The target was a RelE/ParE family toxin from a type II toxin-antitoxin system of the Terrabacteria group. Its binding site spanned strands, helices and loops, mixing acidic side chains with hydrophobic ones.

Target sequence: MPNFCVEFYETPQGTFPAEEFIDEQDSKMQAKLYRLIELLEIKGSELREPYSKALRDGIFELRAQQGGDRARVLYFFVVGRRVILTNGFIKKTPKTPLSEIETARRARDAFMQNEVK

The starting binder was a 125-residue nanobody: QVQLQESGGGTVQPGGSLKLSCSAAPEIVSRIRNMGWFRQAPGQEREFVAGIFFKNDLTYYADSVKGRFTISRDNAMNAVYLQMNSVKAEDTAVYYCAASRGVRVLTRLEDVNYWGQGTQVTVSS

Structure prediction before any mutation:
């Protein structure tokens, strides 16, 4: 099976929100998140619960837990077996907040405009 | 416009040593997460040699060069180096610096986002 290439989304300001989120976590959570990214590279669209969940509008979430914290990193697929990680957060509610999903959708829209000129 | 610049190629005798260098242009440095080296011998496909993951300086190698080649990085210079020791005739190739925006190891040609122009290494007795 061909592997996927996983990348961090870069904002128009030159920042990388998903990477920054991961960097803010403790070492155990970072290790879990990078292990999930490895699984995403291998499995791509076949990655399923408990590691990933489809949300809406083509946005997906990687799911990690360390201690009492439930970390989420949102992502979308791009043609050519590419995956773009958009943003991350600690989940405090049963459902992923709509504001985080909308952030990922805006990142996808901006990313797609830069891919096509 | 050259986004990766190699240097250090040349002729070396079997068993000898050679050090290759590669620097990344300032405009791509913030996007790169992996750098490494691929090589291509005449009549063969370009193959992975060595790579380094920027987050934690994890190094990784093709089996054919393990124990003989060492990849390293200079964060201040945005450069990577390939120290080639105990070289063999089979190491003769054009060596290409490669860089990727991917968050994981760089071992496949299709994952390379930036290529250098290549530098010739010739091992001759």
């Amino acid at each position: 099976m061909p592997n996927f290439c996983v990348e961090f989304y870069e904002t128009p300001q030159g920042t990388f929100p998903a990477e920054e989120f991961i960097d803010e976590q403790d070492s155990k959570m970072q290790a879990k998140l990078y292990r999930l990214i490895e699984l995403l590279e291998i499995k791509g669209s076949e990655l399923r619960e408990p590691y990933s969940k489809a949300l809406r509008d083509g946005i997906f979430e990687l799911r990690a837990q360390q201690g009492g914290d439930r970390a989420r990193v949102l992502y979308f697929f791009v043609v050519g077996r590419r995956v773009i990680l958009t943003n991350g957060f600690i989940k405090k509610t049963p459902k992923t907040p709509l504001s985080e999903i909308e952030t990922a959708r805006r990142a996808r829209d901006a990313f797609m405009q830069n891919e096509v000129k | 416009q050259v986004q990766l610049q190699e240097s250090g190629g040349g002729t070396v005798q079997p068993g000898g040593s050679l050090k290759l260098s590669c620097s990344a242009a300032p405009e791509i440095v913030s996007r790169i997460r992996n750098m490494g080296w691929f090589r291509q011998a005449p009549g063969q496909e370009r193959e992975f040699v060595a790579g380094i993951f920027f987050k934690n300086d994890l190094t990784y190698y093709a089996d054919s060069v393990k124990g003989r080649f060492t990849i390293s990085r200079d964060n201040a210079m945005n450069a990577v180096y390939l120290q080639m020791n105990s070289v063999k005739a089979e190491d003769t190739a054009v060596y290409y610096c490669a860089a990727s925006r991917g968050v994981r190891v760089l071992t496949r040609l299709e994952d390379v986002n930036y290529w250098g122009q290549g530098t010739q290494v010739t091992v001759s007795s």

Numbering is sequential along each chain and follows no antibody scheme. All structures and binding effects were computed rather than measured, and may be mistaken.

At the start, binder Arg31 and Arg33 in CDR1 formed salt bridges with target Glu10 and Glu19, respectively, and Lys55 in CDR2 paired with target Asp23. CDR3 ran along the target strand containing Val6 and reached the helix bearing Glu38 and Glu41.

In trial 1, Ser30Arg with Arg104Met was evaluated for its effect on binding, and the prediction was favorable. In CDR1, Ser30 had only grazed the target, whereas arginine formed a salt bridge with target Glu10 and a hydrogen bond to the backbone of target Gly14. In CDR3, Met104 gave up salt bridges to target Glu38 and Glu41 but still lay against both, and added target Ile37. Either the new charge pair or the hydrophobic contact could have helped. Both substitutions were carried forward.

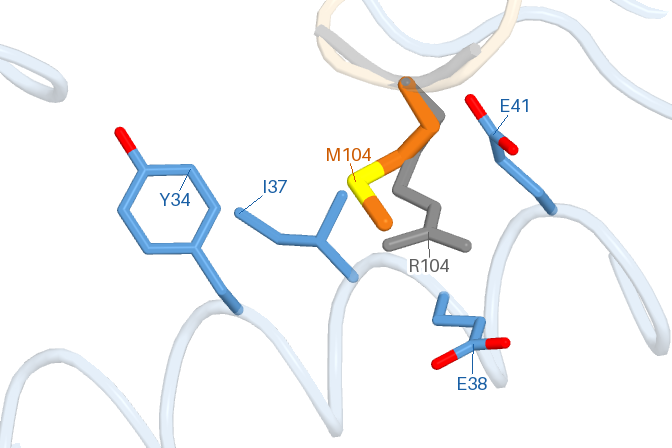
Arg104Met, with the old side chain gray and the new one orange, beside target Tyr34, Ile37, Glu38 and Glu41 in blue. The close-ups each come from a single predicted structure, whose polar contacts are dashed; the text follows the consensus of the predictions, so the two can differ.

In trial 2, the predicted binding call for Arg31Asn with Arg108Trp was a large loss. The short, neutral Asn31 lost the salt bridge to target Glu10. In CDR3, Trp108 rested against target Met1 instead of hydrogen bonding to the backbone of target Asn3, and binder Asp111 left target Cys5. Neither substitution was kept.

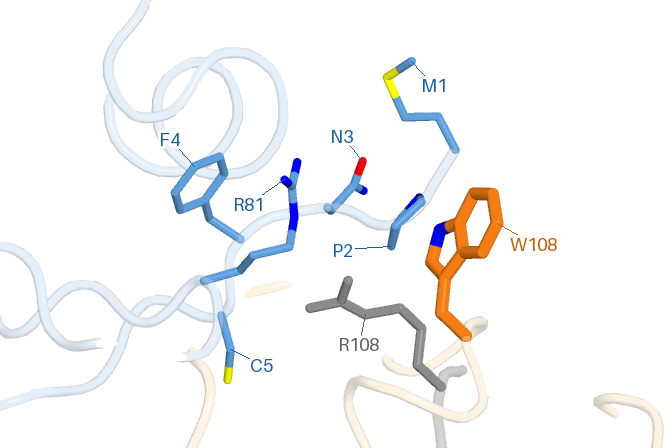
Arg108Trp with target Met1 through Cys5 and Arg81.

In trial 3, the variant carrying Arg101Glu and Arg108Asp was predicted to bind far less tightly than the best design so far. In CDR3, Arg101 had paired with target Glu7 while Arg108 bonded to the target backbone. The variant could not be placed reliably, so repulsion between binder Glu101 and target Glu7 remained only a plausible explanation. It was discarded.

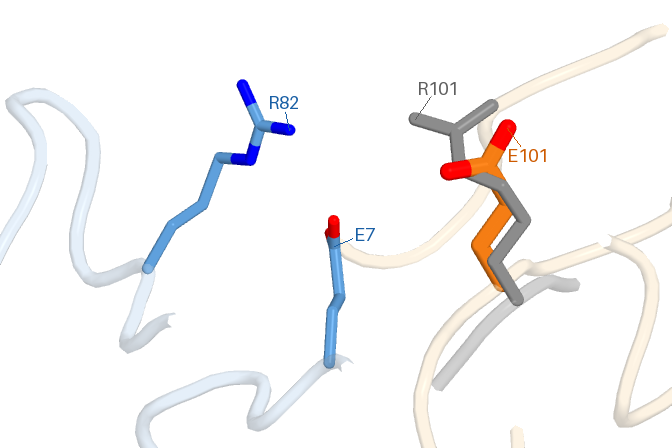
Arg101Glu with target Glu7 and Arg82.

In trial 4, Lys55Asp with Arg101Tyr gave a computed affinity that was much lower. The substitutions removed the positive partners of target Asp23 and Glu7, and Asp55 may have been repelled by the acidic surface. The modelled complex was too uncertain to reveal new contacts, and the pair was dropped.

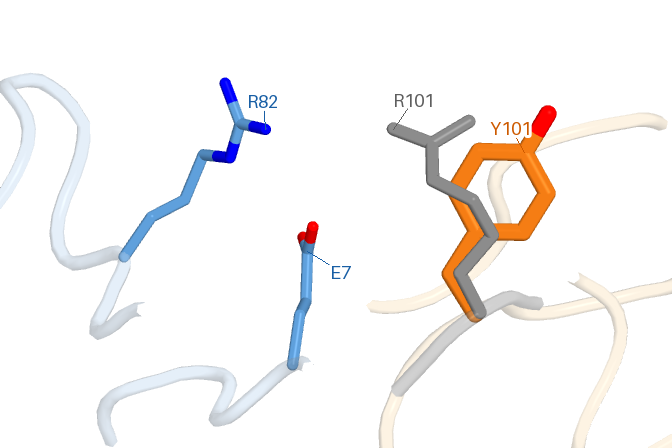
Arg101Tyr with target Glu7 and Arg82.

In trial 5, the predicted effect of Arg33Leu with Arg101Tyr on binding was strongly unfavorable. Leu33 touched target Phe8 but lost the salt bridge to target Glu19, and Tyr101 scarcely reached target Glu7. Binder Lys55 picked up Glu19 on the target, apparently without making up for the lost arginines. Both substitutions were rejected.

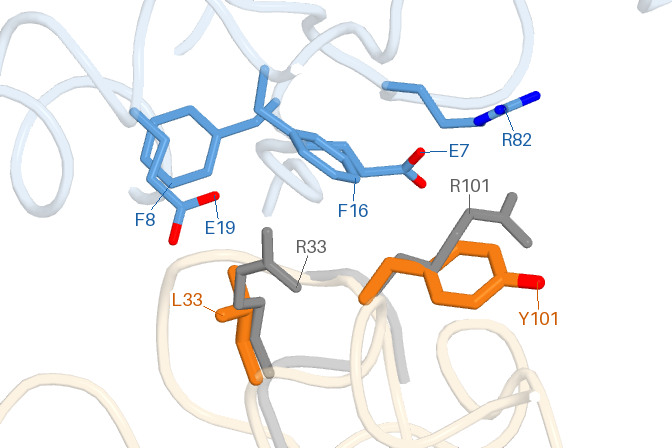
Arg101Tyr and Arg33Leu with target Glu7, Phe8, Phe16, Glu19 and Arg82.

In trial 6, Arg30Phe with Arg33Asn was expected to be highly detrimental to binding. Neither neutral side chain could reproduce the CDR1 salt bridges to target Glu10 and Glu19, which may explain why no dependable binding arrangement emerged. The arginines stayed.

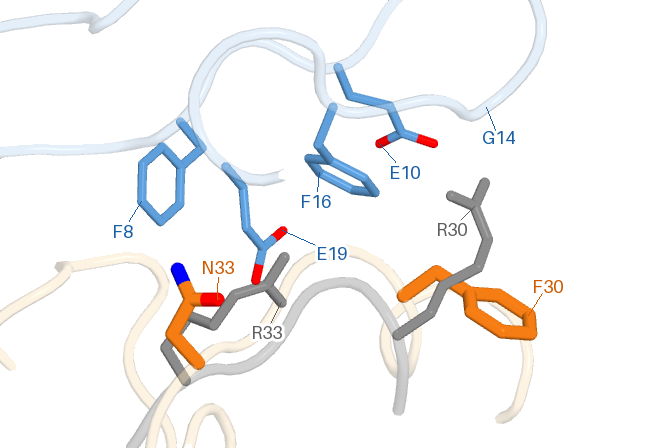
Arg30Phe and Arg33Asn with target Phe8, Glu10, Gly14, Phe16 and Glu19.

In trial 7, Lys55Met with Val103Tyr was evaluated, and the binding prediction was strongly unfavorable. Met55 stayed against target Tyr34 but lost the salt bridge to target Asp23. In CDR3, Tyr103 kept the backbone hydrogen bond to target Val6 and still touched target Tyr34 and Ile37, yet lost valine's packing along target Val6, Glu7 and Phe8. Binder Met104 also shifted from target Ile37 and Glu38 toward Cys5, suggesting that the ring was too bulky. The pair was set aside.

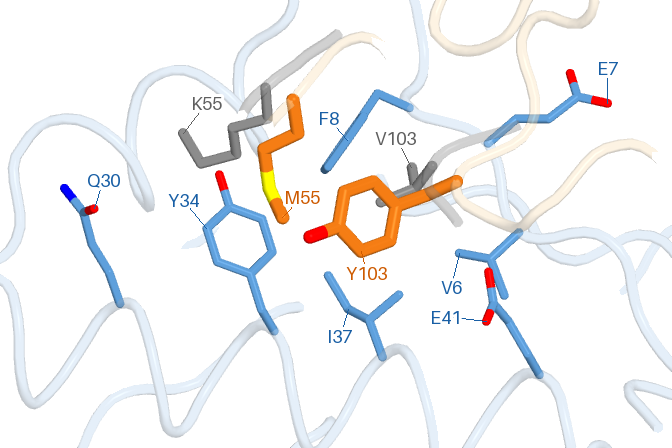
Val103Tyr and Lys55Met with target residues including Val6, Phe8, Tyr34 and Ile37.

In trial 8, the computed binding call for Gly102Leu with Met104Ile, both in CDR3, was a loss. Leu102 met target Cys5, which glycine had only brushed, while Ile104 retained target Ile37 and Glu41 but lost Glu38. Binder Lys55 gained a salt bridge to target Glu19. Glycine's backbone freedom or methionine's reach may have mattered more than these gains. Neither substitution was retained.

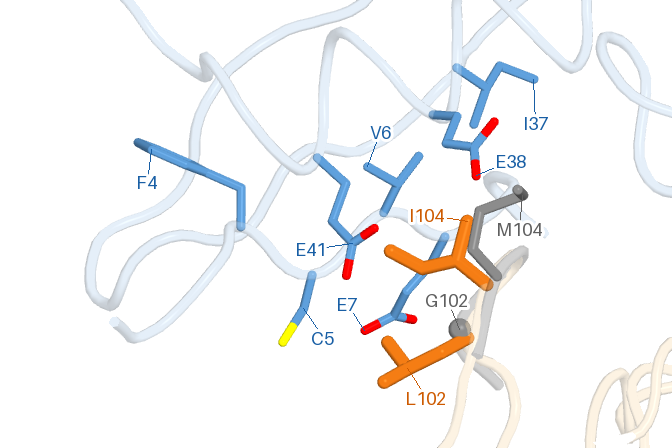
Met104Ile and Gly102Leu with target Phe4 through Glu7, Ile37, Glu38 and Glu41.

In trial 9, the variant with Arg30Leu and Arg108Phe was modelled as binding far less tightly. Leu30 lost the polar bonds to target Glu10 and Gly14 and only skimmed target Phe16. Phe108 exchanged a hydrogen bond to the backbone of target Asn3 for contact with target Pro2. Nonpolar groups seemed poor replacements for hydrogen bond donors beside these loops, and the variant was dropped.

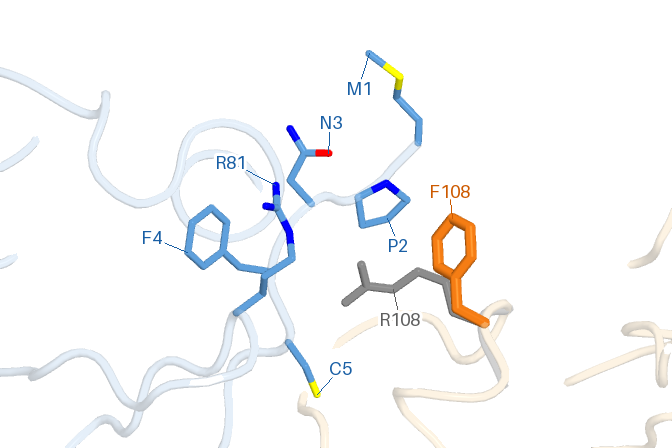
Arg108Phe with target Met1 through Cys5 and Arg81.

In trial 10, Phe54Trp with Val103Ile gave a predicted affinity higher than that of the best design so far. Ile103 preserved valine's contacts and also reached target Leu85, suggesting that its extra carbon filled spare hydrophobic space. Binder Arg33 gained contact with target Phe8, and binder Lys55 a salt bridge with target Glu19. Position 54 in CDR2 made no lasting contact before or after, although an indirect contribution remained possible. Both substitutions were adopted.

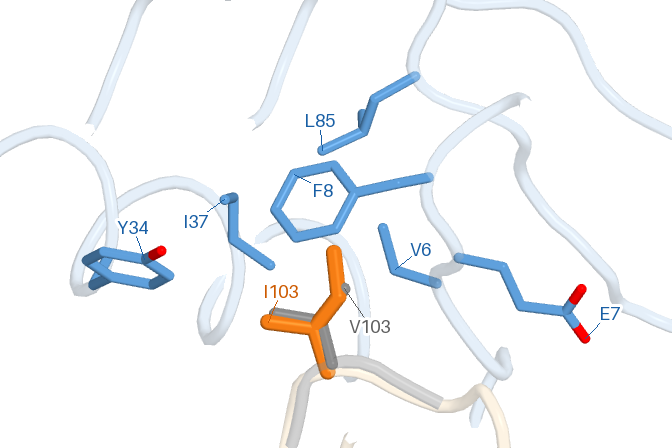
Val103Ile with target Val6, Glu7, Phe8, Tyr34, Ile37 and Leu85.

In trial 11, the computed effect of Arg33Met with Gly102Tyr on binding was strongly unfavorable. Met33 remained against target Phe8 but could not form the salt bridge to target Glu19. Tyr102 lay against target Cys5 and Glu7, perhaps crowding binder Arg101, which lost its packing on that glutamate. The salt bridge from binder Arg30 to target Glu10 also disappeared. The pair was rejected.

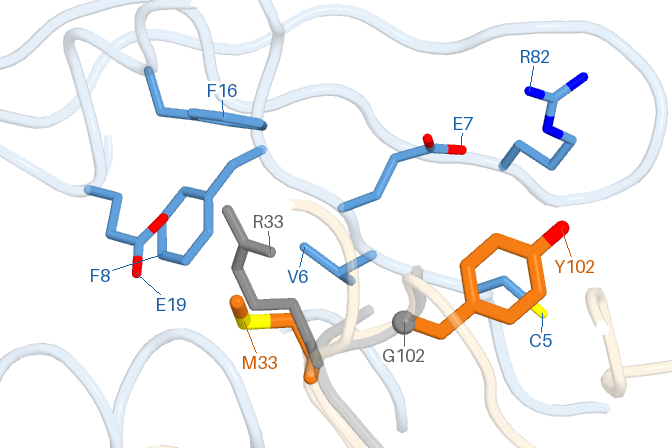
Gly102Tyr and Arg33Met with target Cys5 through Phe8, Phe16, Glu19 and Arg82.

In trial 12, Arg33Lys with Arg108Thr was predicted to be highly detrimental to binding. Lys33 preserved the contacts with target Phe8 and Glu19. The short Thr108, however, lost its hold on target Asn3, and binder Asp111 left target Cys5. This suggested a loosened CDR3, though a cost from lysine could not be excluded. Neither was kept.

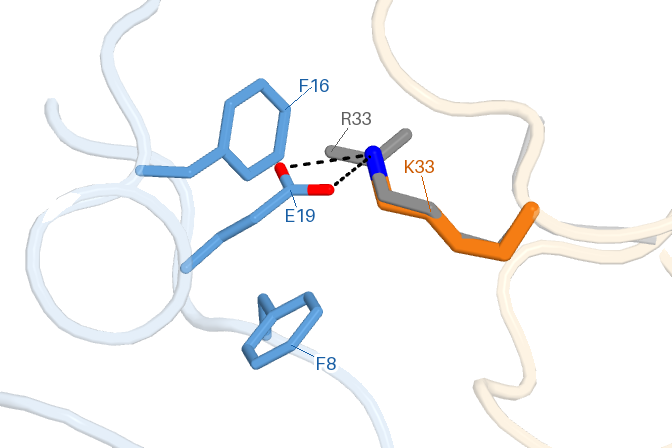
Arg33Lys with target Phe8, Phe16 and Glu19.

In trial 13, Arg101Asn with Asp111Ala was evaluated, and the binding prediction was unfavorable. Asn101 still touched target Glu7, but without a salt bridge. In CDR3, Ala111 kept contact with target Cys5 and removed a negative charge near target Glu41. Any relief was apparently outweighed by the lost charge pair or by reduced packing at binder Arg33 and Lys55. The variant was discarded.

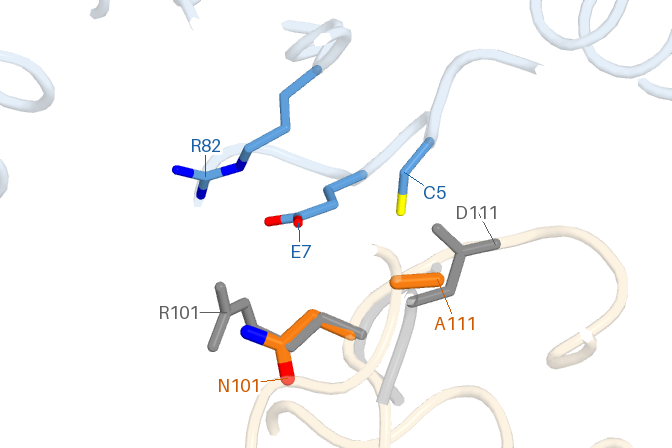
Arg101Asn and Asp111Ala with target Cys5, Glu7 and Arg82.

In trial 14, the predicted binding call for Val105Glu with Leu109Ala was a gain. Neither CDR3 position made persistent contact with the target before or after, so the contacts did not explain the result. Both substitutions were carried forward.

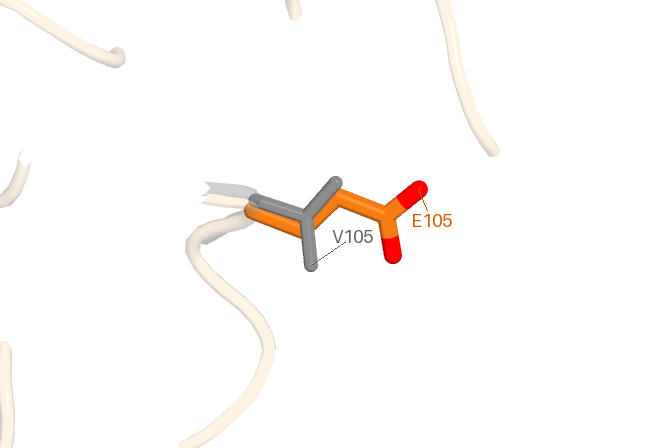
Val105Glu, with no target residue close enough to be drawn.

In trial 15, the variant with Arg108Tyr and Asn113Leu was expected to bind less tightly than the best design so far. Arg108 had by then been donating a hydrogen bond to the backbone of target Pro2, whereas tyrosine simply leaned on target Asn3. In CDR3, Leu113 lost asparagine's faint contact with target Glu7, and binder Lys55 no longer packed against target Glu19. The missing hydrogen bond may have contributed, and the pair was dropped.

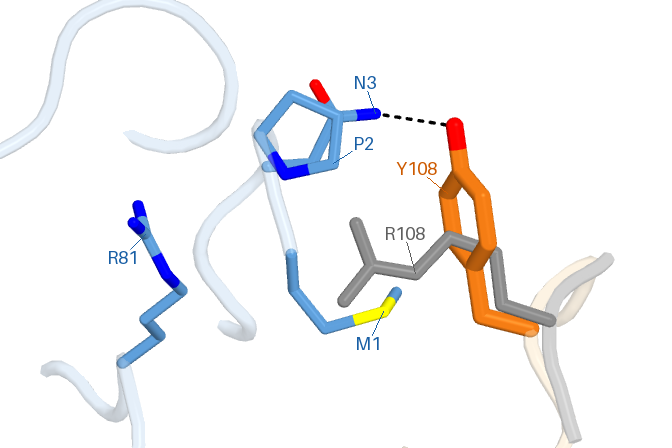
Arg108Tyr with target Met1, Pro2, Asn3 and Arg81.

In trial 16, Arg33Leu with Glu110Asp gave a much lower modelled affinity. Leu33 kept target Phe8 but lost the salt bridge to target Glu19, and binder Arg30 and Lys55 lost packing against target Phe16 and Glu19, respectively. Position 110 in CDR3 had no stable contact in either form, making the lost positive charge the likelier, though unisolated, cause. Neither substitution was kept.

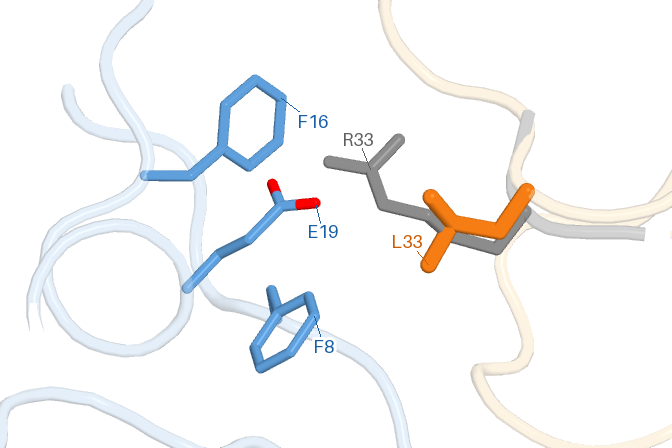
Arg33Leu with target Phe8, Phe16 and Glu19.

The best design overall came from trial 14 and carried Ser30Arg, Phe54Trp, Val103Ile, Arg104Met, Val105Glu and Leu109Ala. It was predicted to bind far better than the start, with a confidently modelled interface.

Final sequence: QVQLQESGGGTVQPGGSLKLSCSAAPEIVRRIRNMGWFRQAPGQEREFVAGIFWKNDLTYYADSVKGRFTISRDNAMNAVYLQMNSVKAEDTAVYYCAASRGIMELTRAEDVNYWGQGTQVTVSS

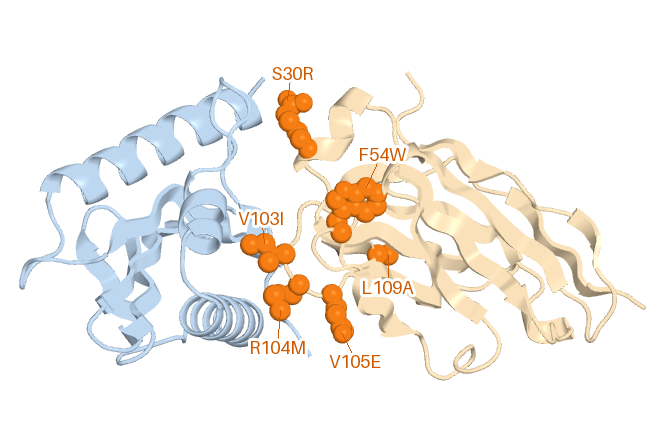
The final complex, with the target pale blue, the binder pale orange and side chains that differ from the start as orange spheres.

Although paired substitutions left individual contributions uncertain, the predictions favored positive charges around a compact hydrophobic center. Binder Arg30 and Arg31 met target Glu10, binder Arg33 and Lys55 covered target Glu19 and Asp23, and binder Arg101 met target Glu7. At the center, they favored isoleucine at binder position 103, bonded through its backbone to target Val6 and reaching target Leu85, flanked by glycine at 102 and a flexible methionine at 104. Binder Arg108 supplied a long hydrogen bond donor to the target's N-terminal backbone, while binder Asp111 rested against target Cys5. The predictions argued against neutralizing or reversing these positive charges, placing bulky side chains at binder position 102 or tyrosine at 103, and trading the arginine at 108 for an aromatic or short residue.